User: The target is a bacterial thiol reductase thioredoxin.

Target sequence: MTEALVGTPISEADFEEKVLKSPVPVLVEVWASECVPCPMMLRHLEPLLRPYLSRIRLFSLDASTQRQLAERFQIRSTPALLVFLNGQLVAHFVHQVDAAHIHERLKALLSEGGK

Starting minibinder: QYYELYNGPDGGYSSKVRVPKEIGDEMLKLANIKLSDIAHGPSYQIEDDELKIYVIAKRKKPKEYDYFTFKWNLKTNKVELLEKEFFDLKKWRQ

Reply: Every structure and outcome here is predicted, and none rests on measured binding.

User: Suppose the binder gets asparagine 7 to glutamine. Is that an upgrade?

Reply: Yes, a predicted upgrade, and this mutant becomes the incumbent. Asn7 grazes the target's Gln96, whereas Gln7 has no lasting partner and the binder sits differently. The contacts don't explain the gain.

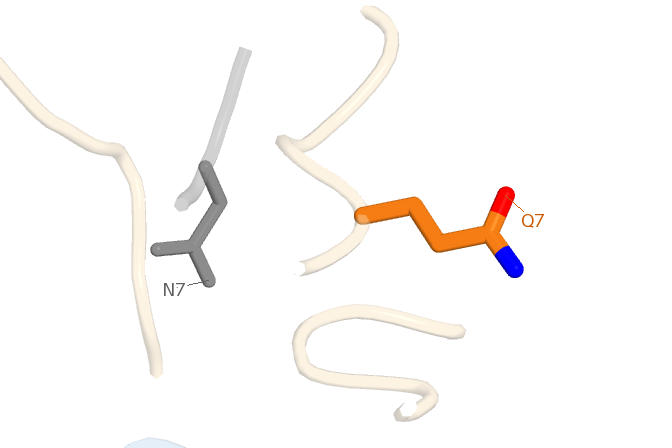
Asparagine 7 to glutamine, with the old side chain gray and the new one orange; target residues, blue in these close-ups, are too distant to appear. In every panel, a dashed line is a polar contact in that particular model; the discussion ignores those that don't recur across predictions.

User: How would proline 9 to lysine, with glycine 41 to proline, change the interaction?

Reply: It is predicted to strengthen it, and both replacements carry forward. Strand position 9 trades light contact with the target's Ser77 and His95 for Val94 and Val97; loop position 41 stays unengaged. The binder's Gln7 now meets the target's Asp98, Gly8 hydrogen-bonds backbone to backbone with Gln96, and Asp10 forms a salt bridge with Arg105. Removing proline may help the strand pair, but neither replacement is tested alone.

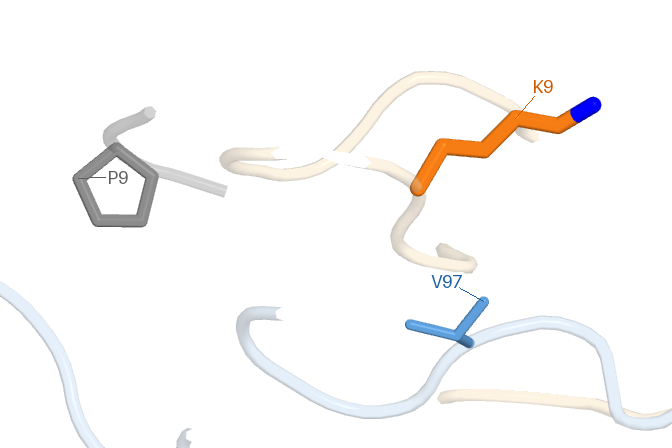
Proline 9 to lysine, beside the target's Val97.

User: Does glutamine 7 to arginine, with arginine 93 to isoleucine, improve binding?

Reply: No, predicted binding is far worse. Arg7 gains a salt bridge to the target's Asp98, but the binder's Gly8 loses its backbone bond. In a binder loop, Ile93 still touches the target's Trp31 but gives up Val6 and the salt bridge to Glu29. Either replacement could be responsible.

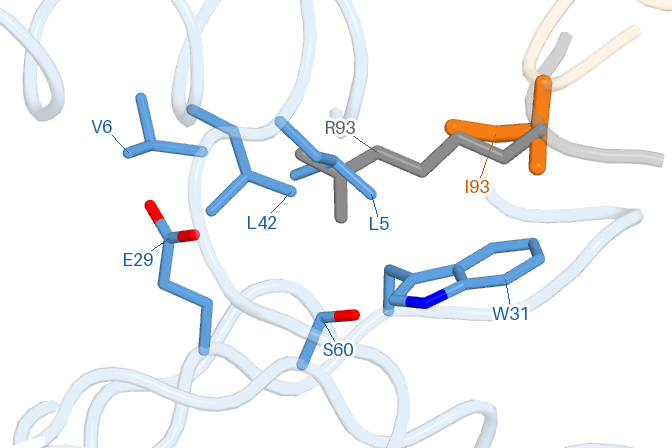
Arginine 93 to isoleucine, near the target's Val6, Glu29 and Trp31.

User: What is the impact of tyrosine 13 to histidine on binding strength?

Reply: Predicted strength increases, making this the incumbent. Tyr13, on the second strand, has no steady partner, and His13 only brushes the target's Val94. The benefit may be indirect: the binder's Lys9 gains a salt bridge to the target's Asp98, while Asp10 reaches Ala91 and hydrogen-bonds to the His92 backbone.

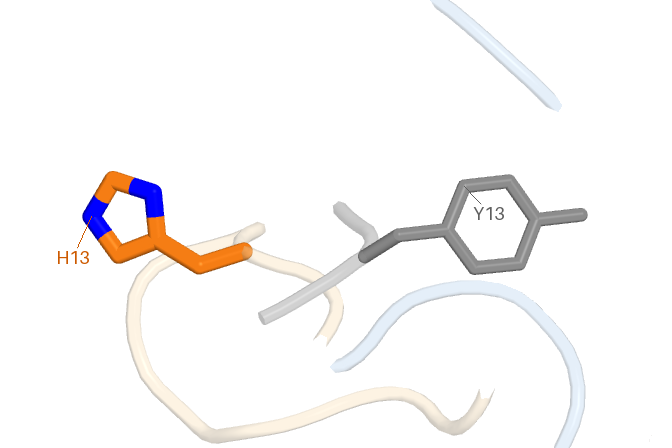
Tyrosine 13 to histidine, with no target residue close enough to draw.

User: Does aspartate 10 to phenylalanine weaken or strengthen binding?

Reply: It weakens predicted binding greatly. From its loop, Asp10 touches the target's Ala91 and Phe93, bonds to the His92 backbone and pairs with Arg105. Phe10 keeps only Phe93, suggesting that a ring cannot make up for those polar links.

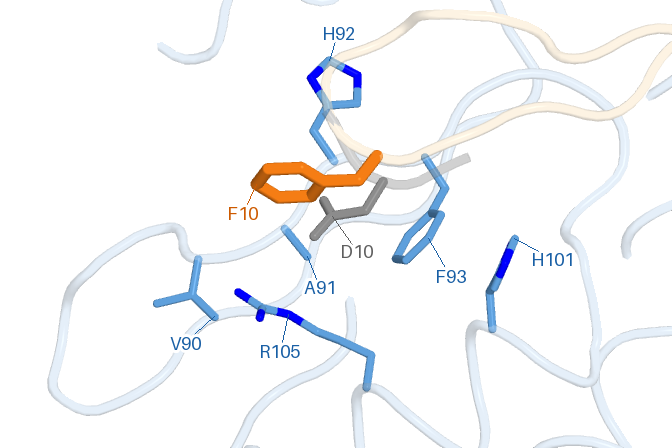
Aspartate 10 to phenylalanine, near the target's Ala91, His92, Phe93 and Arg105.

User: If I skip tyrosine 44 to threonine with leucine 89 to isoleucine, do I miss a better binder?

Reply: No, predicted binding declines. Strand position 44 loses its faint contact with the target's Gln96. Loop position 89 keeps the target's Glu34 and Val36 but loses Cys35 and Pro39, perhaps because isoleucine branches nearer the backbone. The binder also moves, and the blame can't be divided.

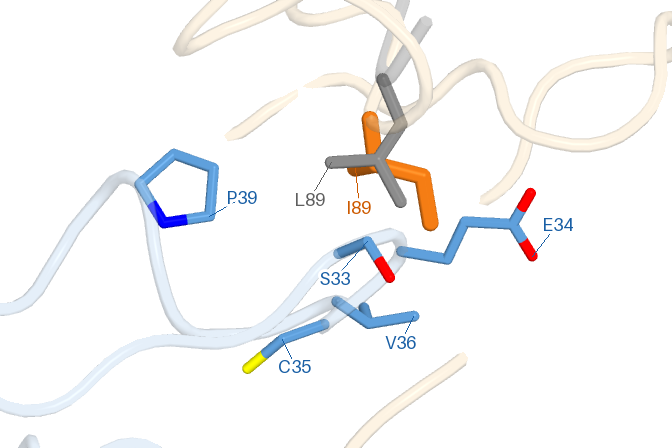
Leucine 89 to isoleucine, beside the target's Glu34, Cys35, Val36 and Pro39.

User: Would glycine 8 to arginine, with tyrosine 44 to serine, be an upgrade?

Reply: No, a predicted downgrade. Gly8 makes backbone hydrogen bonds to the target's Gln96 and Asp98, while neither Arg8 nor Ser44 holds any contact. The binder repositions and its Lys9 salt bridge breaks. An arginine may crowd the backbone pairing, though the serine could contribute too.

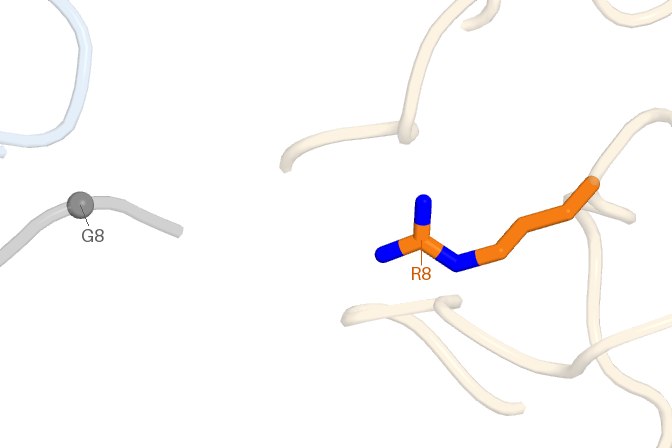
Glycine 8 to arginine, with no target residue within drawing range.

User: How would leucine 5 to alanine, with isoleucine 46 to leucine, affect the interaction?

Reply: It is expected to strengthen it, and this mutant takes over as incumbent. Neither strand position engages the target before or after, so contacts offer no explanation. The effect might lie within the binder's own fold.

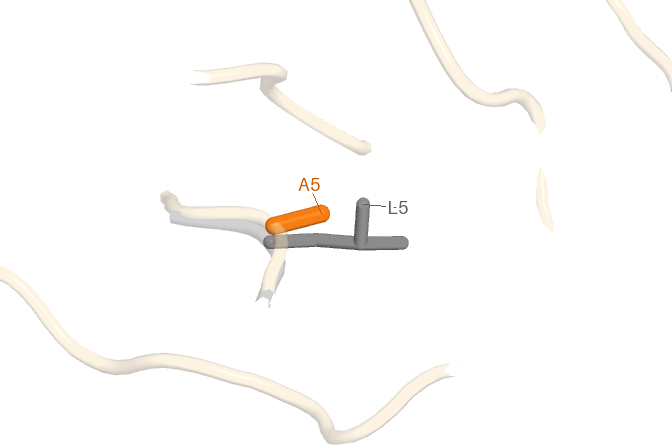
Leucine 5 to alanine, with no target residue nearby.

User: Does glycine 8 to asparagine make it bind better?

Reply: No, it binds worse in the prediction. Asn8 keeps the backbone bond to the target's Gln96 and adds a hydrogen bond to His95, but loses the one to Asp98. The binder's Lys9 also loses packing against Asp98 and His101. Together with the arginine mutant, this suggests the close pairing works best without a side chain here.

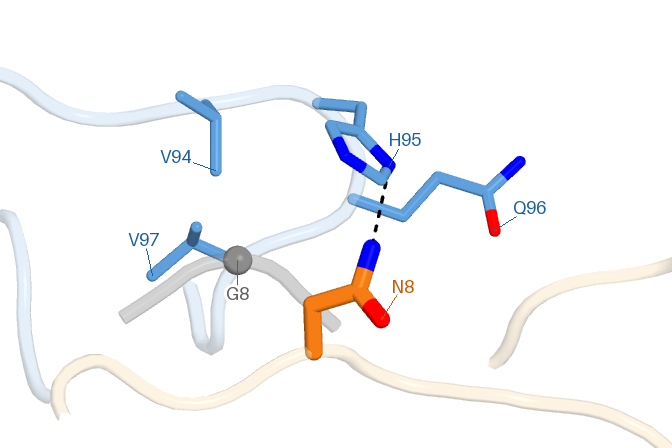
Glycine 8 to asparagine, alongside the target's Val94, His95, Gln96 and Val97.

User: What does glutamine 45 to alanine do to binding strength?

Reply: Computed strength decreases sharply. From the third strand, Gln45 hydrogen-bonds to the backbone of the target's Val97 and Ala99. Ala45 rests against Val97 and Asp98, but a methyl group cannot form those bonds. The binder's Gly8 loses its backbone pairing too, so the glutamine probably anchors this region.

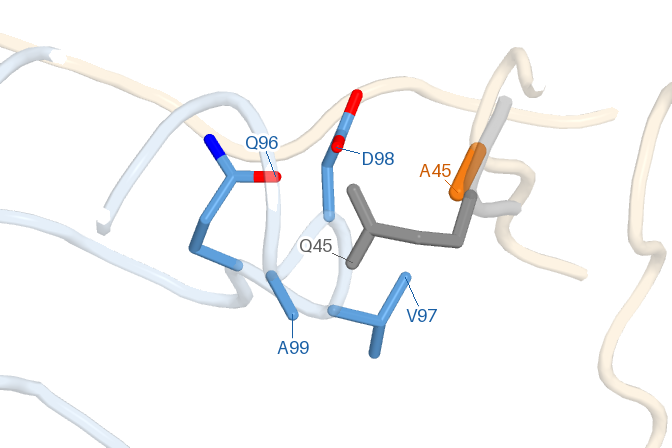
Glutamine 45 to alanine, by the target's Gln96, Val97, Asp98 and Ala99.

User: Does lysine 63 to leucine, with tyrosine 67 to lysine, weaken or strengthen binding?

Reply: It weakens it severely in the prediction, leaving no reliable placement on the target. In the incumbent, loop residue Lys63 pairs with the target's Glu34, while strand residue Tyr67 bonds to the Val36 backbone and covers Pro39 and Met40. Removing the charge, the ring or both could explain it.

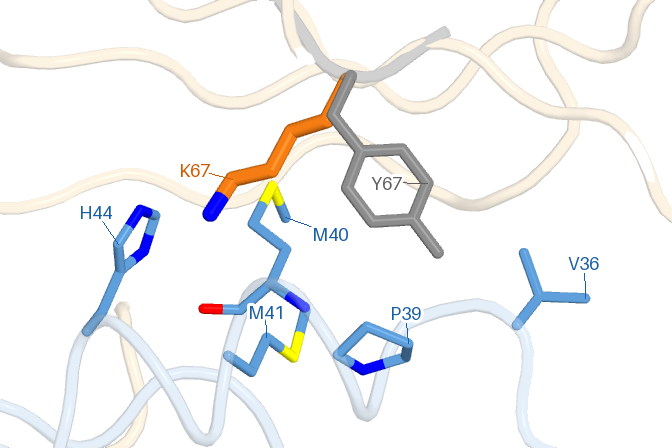
Tyrosine 67 to lysine, overlaid near the target's Val36, Pro39 and Met40.

User: Would passing over alanine 39 to valine with tyrosine 67 to proline mean missing a better binder?

Reply: No, predicted binding declines steeply, again without a trustworthy arrangement. Loop residue Ala39 only skims the target's Val36. Proline lacks Tyr67's ring and hydroxyl and may distort the strand. Tyr67 is the likelier loss, though it is never replaced alone.

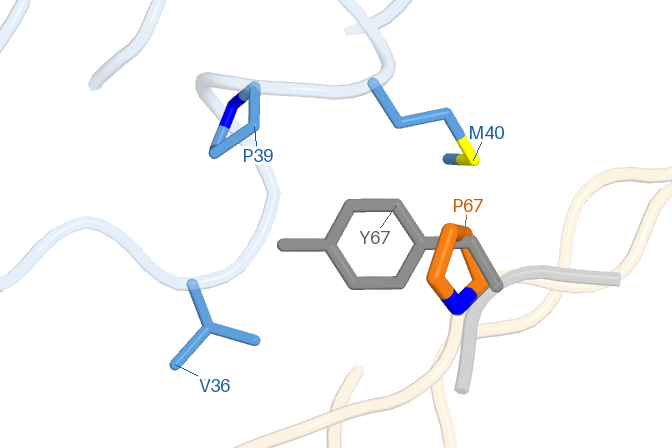
Tyrosine 67 to proline, overlaid near the target's Val36, Pro39 and Met40.

User: Suppose we make tyrosine 65 to asparagine and tryptophan 92 to proline. An upgrade?

Reply: No, a large predicted downgrade. Strand residue Tyr65 lies against the target's Val36, which Asn65 hardly reaches. Loop residue Trp92 nestles among the target's Trp31, Cys38, Pro39 and Leu42, and Pro92 holds none of them. This nonpolar surface seems to suit large rings, though the replacements aren't separated.

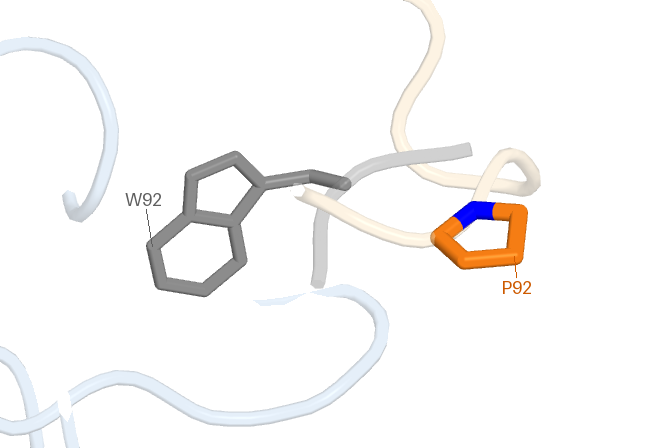
Tryptophan 92 to proline, with no target residue near enough to show.

User: How would glutamine 7 to lysine change the interaction?

Reply: It is predicted to weaken it greatly. Gln7 rests against the target's Asp98, but Lys7 finds no stable partner, and the binder's Lys9 loses Asp98 and His101. Given the arginine mutant as well, a long positive side chain here may unsettle the strand despite the nearby acid.

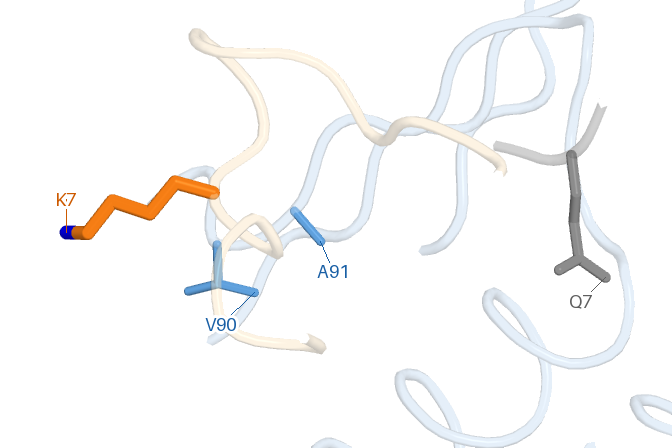
Glutamine 7 to lysine, with the target's Val90 and Ala91.

User: Does glutamine 7 to glycine, with lysine 63 to glutamate, give better binding?

Reply: No, computed binding is much worse. Gly7 merely grazes the target from His95 to Asp98, and the binder shifts, losing Gly8's backbone bonds. Glu63 forfeits the salt bridge to the target's Glu34 and may be repelled by it. Either change could drive the drop.

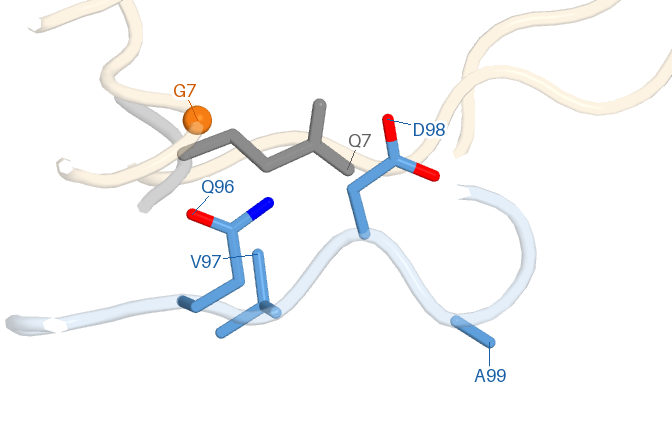
Glutamine 7 to glycine, near the target's Gln96, Val97, Asp98 and Ala99.

User: What is the impact of tyrosine 54 to histidine?

Reply: Predicted binding strength decreases. Tyr54, on the fourth strand, spans the target's Met40, His44 and Gln96. The smaller His54 no longer reaches Gln96, and the binder's Asp10 loses its salt bridge. Tyrosine's length probably helps link the two target patches.

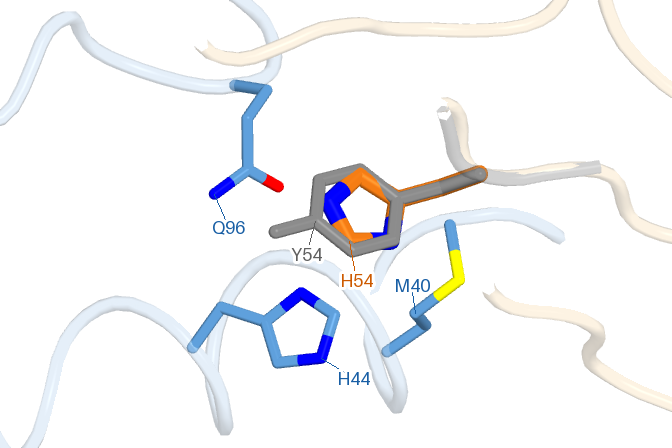
Tyrosine 54 to histidine, facing the target's Met40, His44 and Gln96.

User: Does aspartate 10 to tryptophan weaken or strengthen binding?

Reply: It weakens predicted binding. Trp10 spreads over the target's Ala91, Phe93, His101 and Arg105, but lacks aspartate's salt bridge and its bond to the His92 backbone. As with phenylalanine, packing appears a poor substitute.

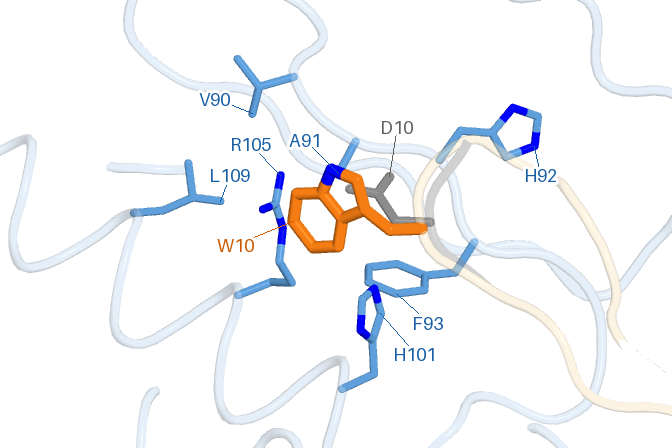
Aspartate 10 to tryptophan, among the target's Ala91, Phe93, His101 and Arg105.

User: If I leave out leucine 89 to glutamate, do I miss a better binder?

Reply: No, expected binding falls steeply. Leu89 fits against the target's Glu34, Cys35, Val36 and Pro39. Glu89 loses that fit and brings a negative charge near Glu34, while the binder's Arg93 loses its salt bridge. Repulsion probably compounds the lost packing.

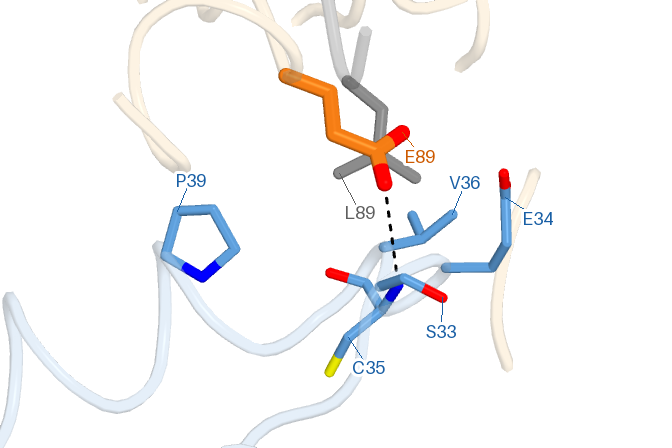
Leucine 89 to glutamate, beside the target's Glu34, Cys35, Val36 and Pro39.

User: Would tyrosine 44 to lysine be an upgrade?

Reply: No, a major predicted downgrade. Tyr44 only brushes the target's Gln96, and Lys44 brushes Gln96 and Asp98, which explains little. However, the binder's Gln7, Gly8 and Lys9 each lose a contact with Asp98. Since the threonine and serine mutants also disturb that strand, Tyr44 may support it.

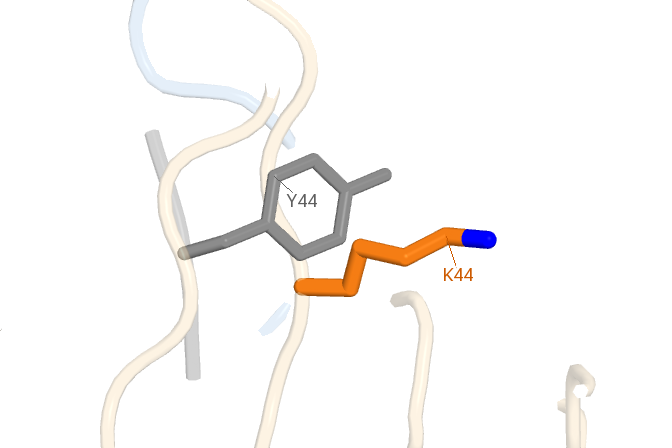
Tyrosine 44 to lysine, with no target residue in drawing range.

User: Which design is best overall?

Reply: The incumbent, predicted to bind far better than the start, with a confidently modelled interface. It carries Ala5, Gln7, Lys9, His13, Pro41 and Leu46.

Its sequence is: QYYEAYQGKDGGHSSKVRVPKEIGDEMLKLANIKLSDIAHPPSYQLEDDELKIYVIAKRKKPKEYDYFTFKWNLKTNKVELLEKEFFDLKKWRQ

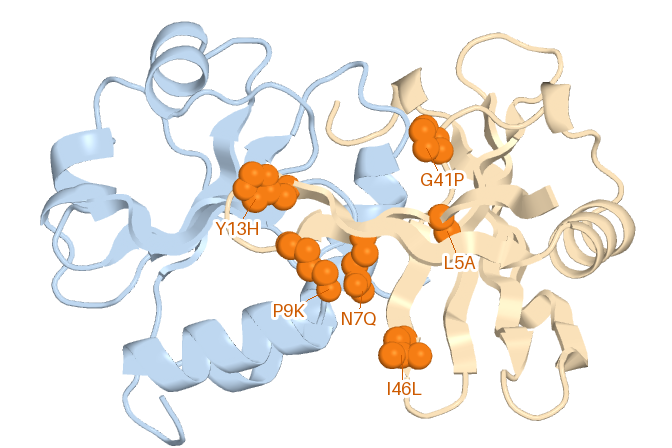
The final complex, with the target pale blue, the binder pale orange and side chains that differ from the start as orange spheres.

User: What does this target want from a binder?

Reply: Along the target's His92 to Arg105, the predictions favor close backbone pairing and well-placed polar groups. That means binder Gly8 against Gln96 and Asp98, Gln7 and Lys9 at Asp98, an acidic Asp10 for Arg105, and Gln45 bonding to the target's backbone, with Tyr44 apparently in support.

From the target's Trp31 to His44, they favor aromatic and nonpolar cover from binder Tyr54, Tyr65, Tyr67, Leu89 and Trp92, edged by positive Lys63 and Arg93 facing the target's Glu34 and Glu29. Of these, only Tyr54 and Leu89 are tested alone.

On the binder, the predictions argue against positive charge at 7 or 44, a side chain at 8, rings at 10, shortening 45 or 54, and acids near the target's Glu34.